The starting design was a 63-residue minibinder that laid its second helix across a largely helical face of a Tir chaperone protein (CesT) family protein from Burkholderiales, then ran a loop and a short strand alongside one of the target's loops.

Target sequence: MKQPHGTKSPQASLRLRARAQLLLTSLRVFMAVASFQDLCAGLCDLVNVPTPTLGEDALGRVGFHVVVRGATVNLVHCPHACPDHVFVLFEFGPVGQSGPDSFADLQALLDANFVLLQVNPPVFSRNPATGEAVLQYVFQLFDASPHDLHALIERGVQMVERWHADATDVDADVGQAALLTHNPPARDISQFA

Starting binder sequence: MRIFRAPPGIYSSKDPEGKRVIAEFLEALIDRAADNRRARRFWRWNLRLLREGLIDFTIYVAP

This is the structural model for those sequences.
């Protein structure tokens, strides 16, 4: 039975609603999310990988990672301690190894933090569990979209790529070159604290 | 060895003059690292990140 008011057929109204739904679906990676799981799902859509099931570890933290051009990017969400934030971690290989330059390596990381004087700077640090140099960003979970996270990850991966391309010392372990190709799986979250 | 000098102030890589001044600062750090290959590589990498705009830098030059 046709609706006389509005003059539109039920089939035309259904097609308009379906078109609106498709448009909203294609635009949602540019929209702010309601949860860390939705953020990760949107990112997985952008990099064309399946979204894993996320869960809390024994310390109440949620870990997630993606691999982009061989670089592993770790995301850590602490919903009970820091509900509005996601920590995004880029690893650059070992620092502070034994040897005559080990102290100077650590000094350079500290000095680099000084030249990042800005609001909400990234932070250079060293993962004490693995000895890896880390550049850490704090991402605002509810003020940004999956597209914004993907842009940050792309910049970080480019920084990792530049670091390894600038290596002129072929003494680097062959295993490190293989690890870049097969970047170790994200460690459980206890390795980041 | 290059010695970094600039008028006192705050320099940000978000503007072209700041970017130039910070590049000179990083070049001086590369020279200062001299024999330390890993520190020199690290500062060259930072200079490359500055030039490609992959990260924003800010330095303070004291009076």
């Amino acid at each position: 039975m046709k609706q006389p008011h509005g003059t539109k057929s039920p089939q035309a109204s259904l097609r308009l609603r379906a078109r609106a739904q498709l448009l909203l679906t294609s635009l949602r990676v540019f929209m702010a999310v309601a949860s860390f799981q939705d953020l990760c799902a949107g990112l997985c859509d952008l990099v064309n990988v399946p979204t894993p099931t996320l869960g809390e570890d024994a310390l109440g933290r949620v870990g997630f990672h993606v691999v982009v051009r061989g670089a592993t990017v770790n995301l850590v969400h602490c919903p009970h301690a820091c509900p509005d934030h996601v920590f995004v971690l880029f690893e650059f290989g070992p620092v502070g190894q034994s040897g005559p330059d080990s102290f100077a390596d650590l000094q350079a990381l500290l000095d680099a933090n000084f030249v990042l004087l800005q609001v909400n700077p990234p932070v250079f640090s060293r993962n004490p569990a693995t000895g890896e140099a880390v550049l850490q960003y704090v991402f605002q979970l509810f003020d940004a979209s999956p597209h914004d996270l993907h842009a940050l990850i792309e910049r970080g991966v480019q920084m990792v790529e530049r670091w390894h391309a600038d290596a002129t010392d072929v003494d680097a372990d062959v295993g490190q070159a293989a690890l870049l190709t097969h970047n170790p799986p994200a460690r459980d979250i206890s390795q980041f604290a | 060895m290059r010695i970094f000098r600039a008028p006192p102030g705050i320099y940000s890589s978000k503007d072209p003059e700041g970017k130039r001044v910070i590049a000179e600062f990083l070049e001086a750090l590369i020279d200062r690292a001299a024999d330390n290959r890993r520190a020199r590589r690290f500062w060259r990498w930072n200079l490359r990140l500055l030039r490609e705009g992959l990260i924003d830098f800010t330095i303070y030059v004291a009076p």

All structures and binding effects described here were predicted by a model, and none was measured in an experiment.

On the binder's second helix, F42 and W45 sat in a hydrophobic patch around target F124 and W163, flanked by salt bridges from binder R38 to target D105 and from binder E52 to target R162. Beyond the helix, binder L54 and I55 covered target M159, and binder T58 paired its backbone with that of target V115. Throughout, residues numbered up to 63 are the binder's, and higher numbers are the target's.

The first design carried F42M+D56N. F42 had rested against target A108, L109, A112, F124 and W163, while D56, in the loop, made a backbone hydrogen bond to target Q118. The design was predicted to bind worse than the start and could not be placed reliably on the target. Methionine may have filled the patch less well than a flat ring, though D56N could also have contributed.

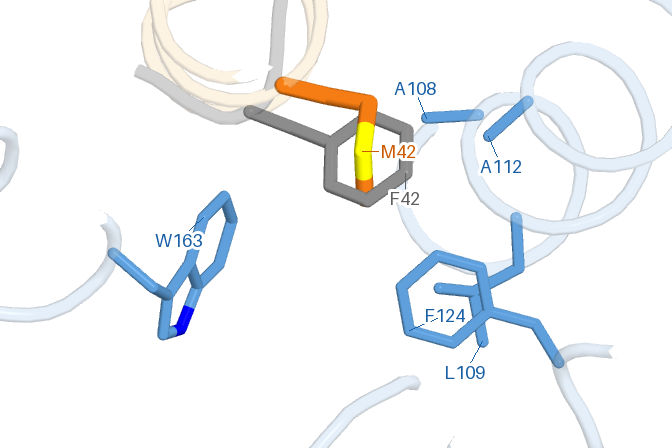
F42M beside target A108, L109, A112, F124 and W163, with the old side chain in gray, the new one in orange and target residues in blue. The close-ups each come from a single predicted structure, whose polar contacts are dashed; only those that persist from model to model count as bonds in the text.

R44S+W45E changed neighbours on the second helix. R44 had only grazed target D166, whereas W45 lay against F92, F124, M159, R162 and W163 and hydrogen-bonded to the M159 backbone. These mutations were expected to hurt badly, and no dependable complex emerged. The likely cause was a carboxylate put where a large ring had covered a greasy surface.

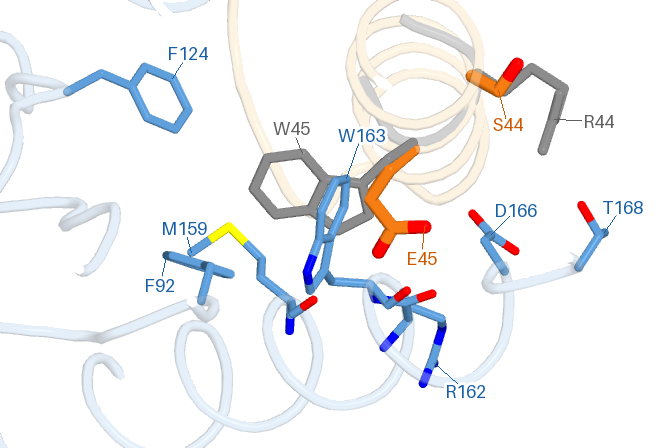
R44S+W45E laid onto the earlier pose, near target F92, F124, M159, W163 and D166.

R44N+W45F replaced the same peripheral arginine and well-packed tryptophan. This design was predicted to bind worse. N44 made no lasting contact, and F45 kept much of the packing but lost target F124 and the hydrogen bond to M159. Phenylalanine is smaller and lacks the indole NH, so an aromatic ring alone was probably not enough.

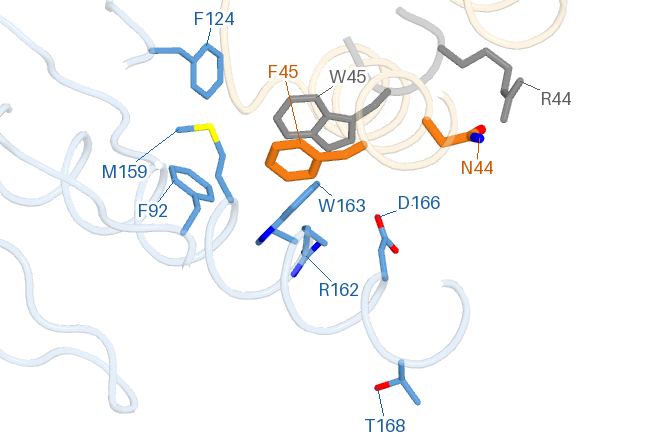
R44N+W45F with target F92, F124, M159, R162, W163 and D166.

In R38I+L54E, the helical arginine had paired with target D105 and hydrogen-bonded to the P94 backbone, and the loop leucine had leaned on target Q158 and M159. The design was predicted to bind far worse, and its placement was uncertain. Removing a charge pair and putting a charge against methionine were both plausible costs.

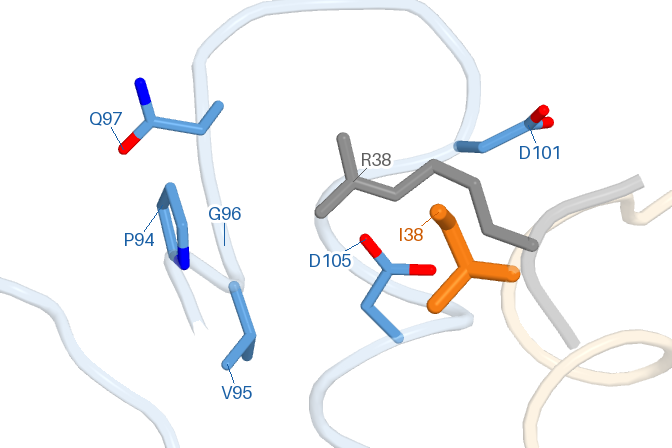
R38I superimposed on the earlier pose, near target P94, V95, D101 and D105.

E52D shortened the glutamate that lay along target R162 and formed a salt bridge with it. Predicted binding was about the same, so the start remained the best design so far. D52 kept the bridge, and binder L54 now touched R162 as well. The charge seemed to matter more here than the length of the side chain.

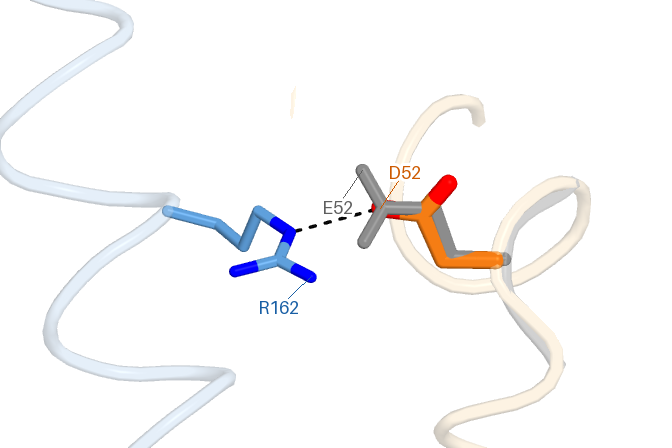
E52D and target R162, with the old binder laid onto the new pose.

Next came N36H+R41K. N36, in the loop before the second helix, had touched target D101, and R41 had lain against W163 and A167, hydrogen-bonding to the W163 backbone. The pair was expected to help and was carried forward. H36 added a hydrogen bond to D101 and reached A104, while K41 kept its hold on W163 and traded A167 for D166. Elsewhere, binder R37 paired with target D173, A39 met A104 and F42 reached F92, although R48 lost its salt bridge to D166. A closer fit at this end of the helix may explain the gain, but neither mutation could be credited alone.

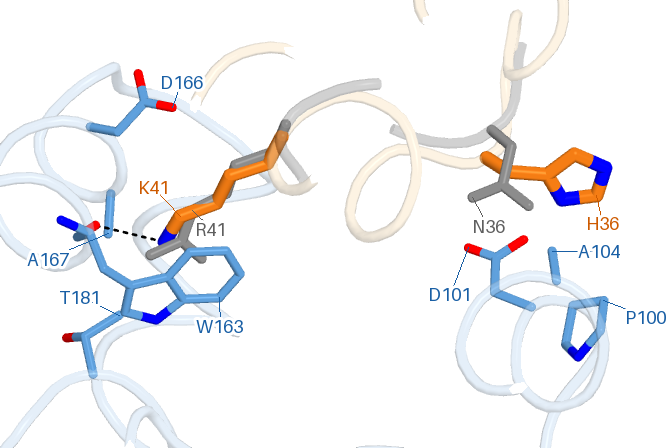
N36H+R41K with target D101, A104, W163, D166 and A167.

On that background, F42M+L49W altered the phenylalanine in the central patch and a helical leucine that touched target M159 and R162. The design was predicted to bind far worse and gave no trustworthy pose. Losing the ring may have loosened the core, and tryptophan may have been too bulky at position 49.

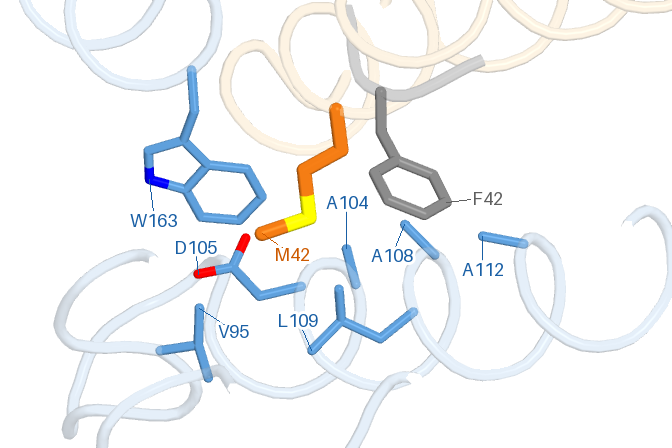
F42M among target D105, A108, L109, A112 and W163.

E27A removed a charge from the first helix, at a position with no persistent target contact. It was predicted to bind better and became the best design so far. A27 made no lasting contact either. Binder R44 gained a hydrogen bond to target T168, and R37 exchanged its salt bridge with D173 for packing against D169. The effect was presumably indirect, since nothing at position 27 itself explained it.

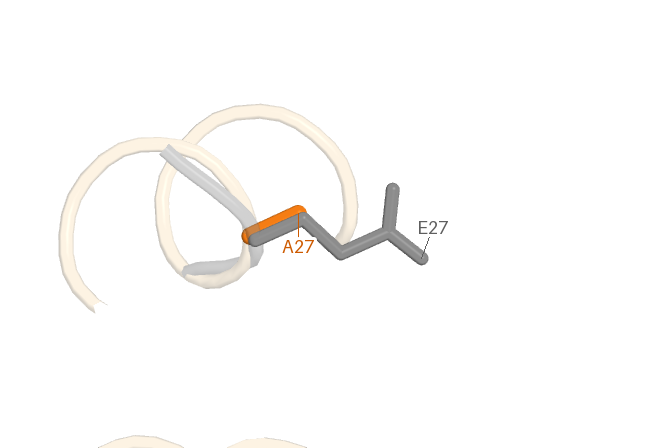
E27A, with no target residue near enough to be drawn.

L29A+I59L changed a first-helix leucine with no regular target contact and a strand isoleucine that rested on target V115. The mutations were expected to help, and both were kept. A29 still made no stable contact and L59 only brushed V115, so the interface offered no clear reason for the improvement.

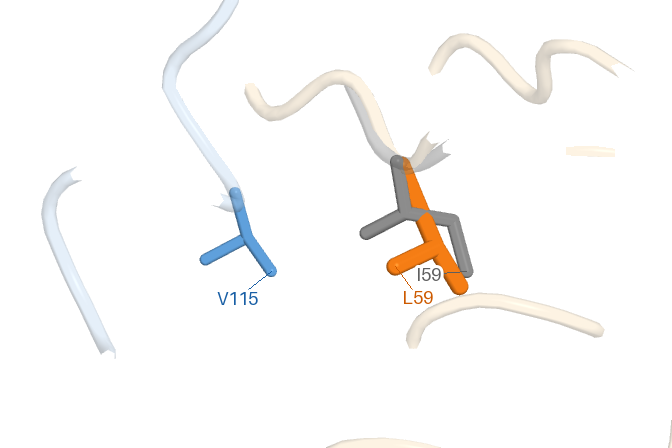
I59L next to target V115.

F25I+L54A trimmed two hydrophobic side chains: F25, which reached from the first helix to target V115, and L54, which lay over Q158 and M159. This design was predicted to bind far worse than the best design so far. With no reliable complex to inspect, lost hydrophobic coverage at either site was only a likely explanation.

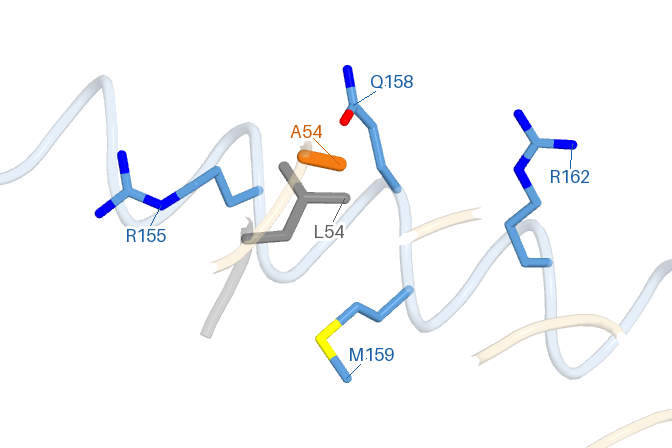
L54A with target R155, Q158, M159 and R162.

In F42I+L59G, the phenylalanine had spanned target F92, A108, L109, A112, F124 and W163, while the leucine had just skimmed V115. The pair was expected to hurt substantially. I42 touched D105, A108, L109 and W163 but no longer reached F92, A112 or F124. G59 made only glancing contacts, and new backbone hydrogen bonds from binder R37 to target D101 and from T58 to L117 did not compensate. Isoleucine probably underfilled the patch, and glycine may have loosened the strand.

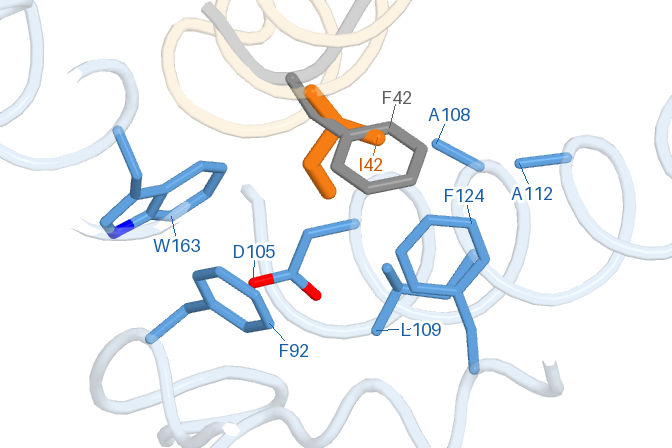
F42I among target F92, D105, A108, L109, A112, F124 and W163.

R38T+K41R changed two basic residues that by now both formed salt bridges with target D169 and lay against W163. R38 also held P94 and D105, and K41 hydrogen-bonded to the backbones of W163 and D166. The design was predicted to bind worse. T38 touched only D105, R41 returned to W163 and A167, and binder R44 lost its bond to T168, although Y60 settled against target F114. Losing the charge pairing with D169 was a plausible cause.

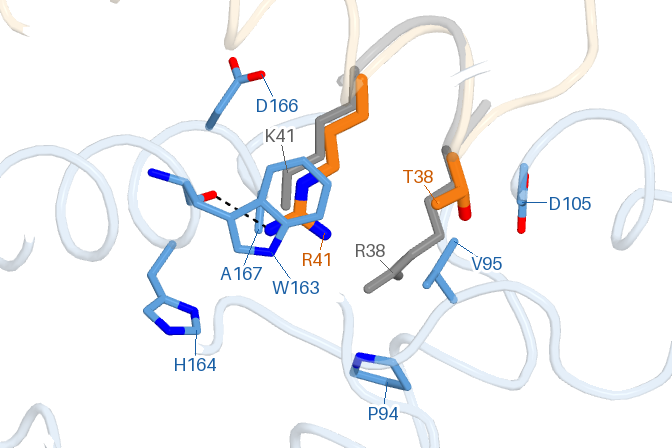
R38T+K41R with target P94, D105, W163, D166 and A167.

Y60L replaced a strand tyrosine that only lightly touched target F114 and L117. It was expected to make little difference and was not kept. L60 grazed F114, and binder R38 gained a hydrogen bond to the target G93 backbone. The tyrosine ring apparently contributed little.

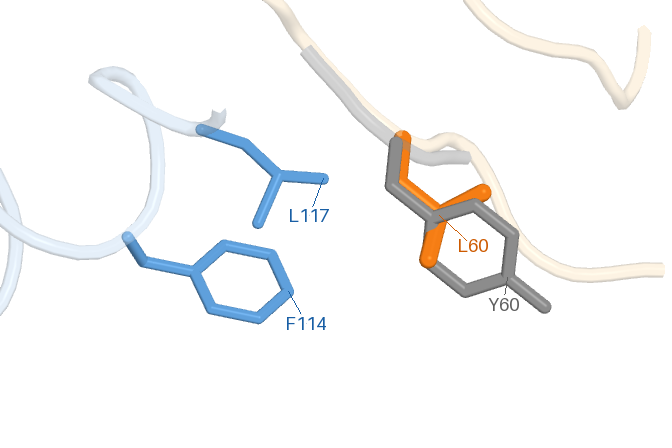
Y60L beside target F114 and L117.

F42E+L54W changed the phenylalanine in the hydrophobic patch and the leucine over target Q158 and M159. The design was predicted to bind far worse, with no convincing placement. Burying a carboxylate among nonpolar residues was probably costly, and the effect of the larger loop residue could not be separated from it.

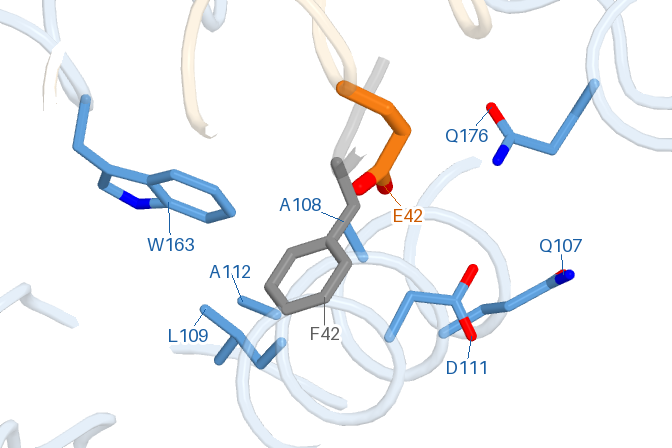
F42E near target A108, L109, D111, A112 and W163.

In H36R+R38T, the histidine had hydrogen-bonded to target D101 and touched A104, and the arginine had engaged P94, D105, W163 and D169. These mutations were expected to hurt. The binder shifted, R36 lay against D101 and A104 without the hydrogen bond, and T38 retained only D105. Binder K41 also lost its hold on D169 and its bond to the D166 backbone. Threonine seemed too short to sustain this polar network, though H36R may have shared the cost.

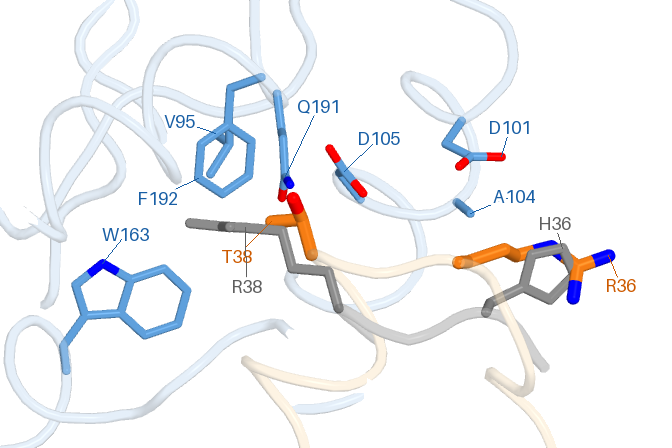
H36R+R38T with target D101, A104, D105 and W163.

N46D+Y60R introduced charges at two lightly engaged positions, helical N46 near target F124 and strand Y60 near F114 and L117. The design was predicted to bind far worse, and its pose was unresolved. Those slight contacts did not explain so large a loss, but both sites bordered nonpolar surface, where a charge may have been unwelcome.

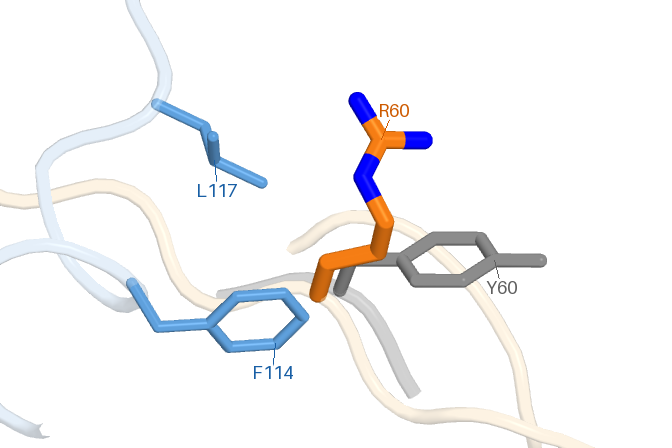
Y60R overlaid on the earlier pose, beside target F114 and L117.

R38S+F42V shortened both the arginine that reached target P94, D105 and D169 and the phenylalanine in the central patch. This design was predicted to bind worse. S38 touched only D105, and V42, like isoleucine, met D105, A108, L109 and W163 but missed F92, A112 and F124. Binder A39 lost a backbone hydrogen bond to D105, and K41 no longer packed against D166 or D169. Both new side chains probably lacked the necessary reach.

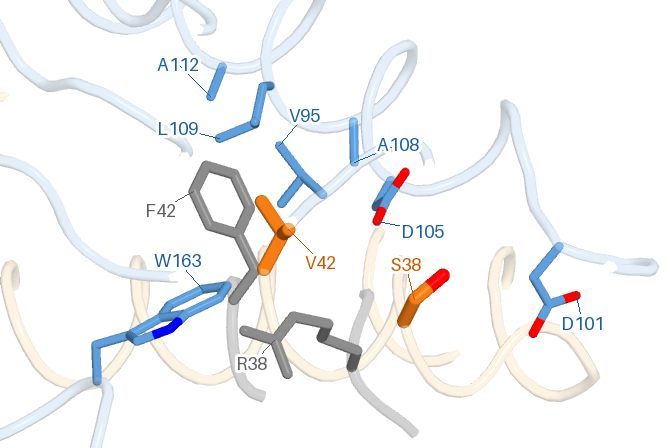
R38S+F42V with target D105, A108, L109, A112 and W163.

The best design overall carried E27A+L29A+N36H+R41K+I59L. It was predicted to bind far better than the start, with a confidently modelled interface.

Final binder sequence: MRIFRAPPGIYSSKDPEGKRVIAEFLAAAIDRAADHRRARKFWRWNLRLLREGLIDFTLYVAP

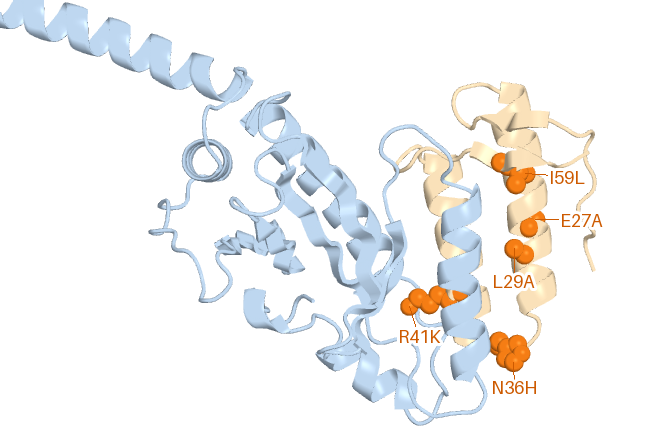
The whole final complex, with the target in pale blue, the binder in pale orange and the side chains that differ from the start as orange spheres.

For this target, the predictions favored a core of large aromatics: phenylalanine at binder position 42, reaching from target A108 and L109 to F92 and F124, and tryptophan at 45, covering the adjoining surface and bonding to the M159 backbone. Around that core they favored a long, basic arginine at 38 and the combination of H36 and K41, facing the target's acidic D101, D105, D166 and D169. Either acidic residue served at 52, opposite target R162. Leucines at 49 and 54 covered target M159, while F25 and the backbone pairing of T58 held the target loop at V115.

The predictions disfavored designs that shrank or charged the aromatic core, shortened R38, replaced L54, or put charges beside the nonpolar surface at 46 and 60, although those mutations came in pairs and their individual costs remained inferences. They also favored alanine at binder position 27, which suggested that residues outside the contact surface were worth varying too.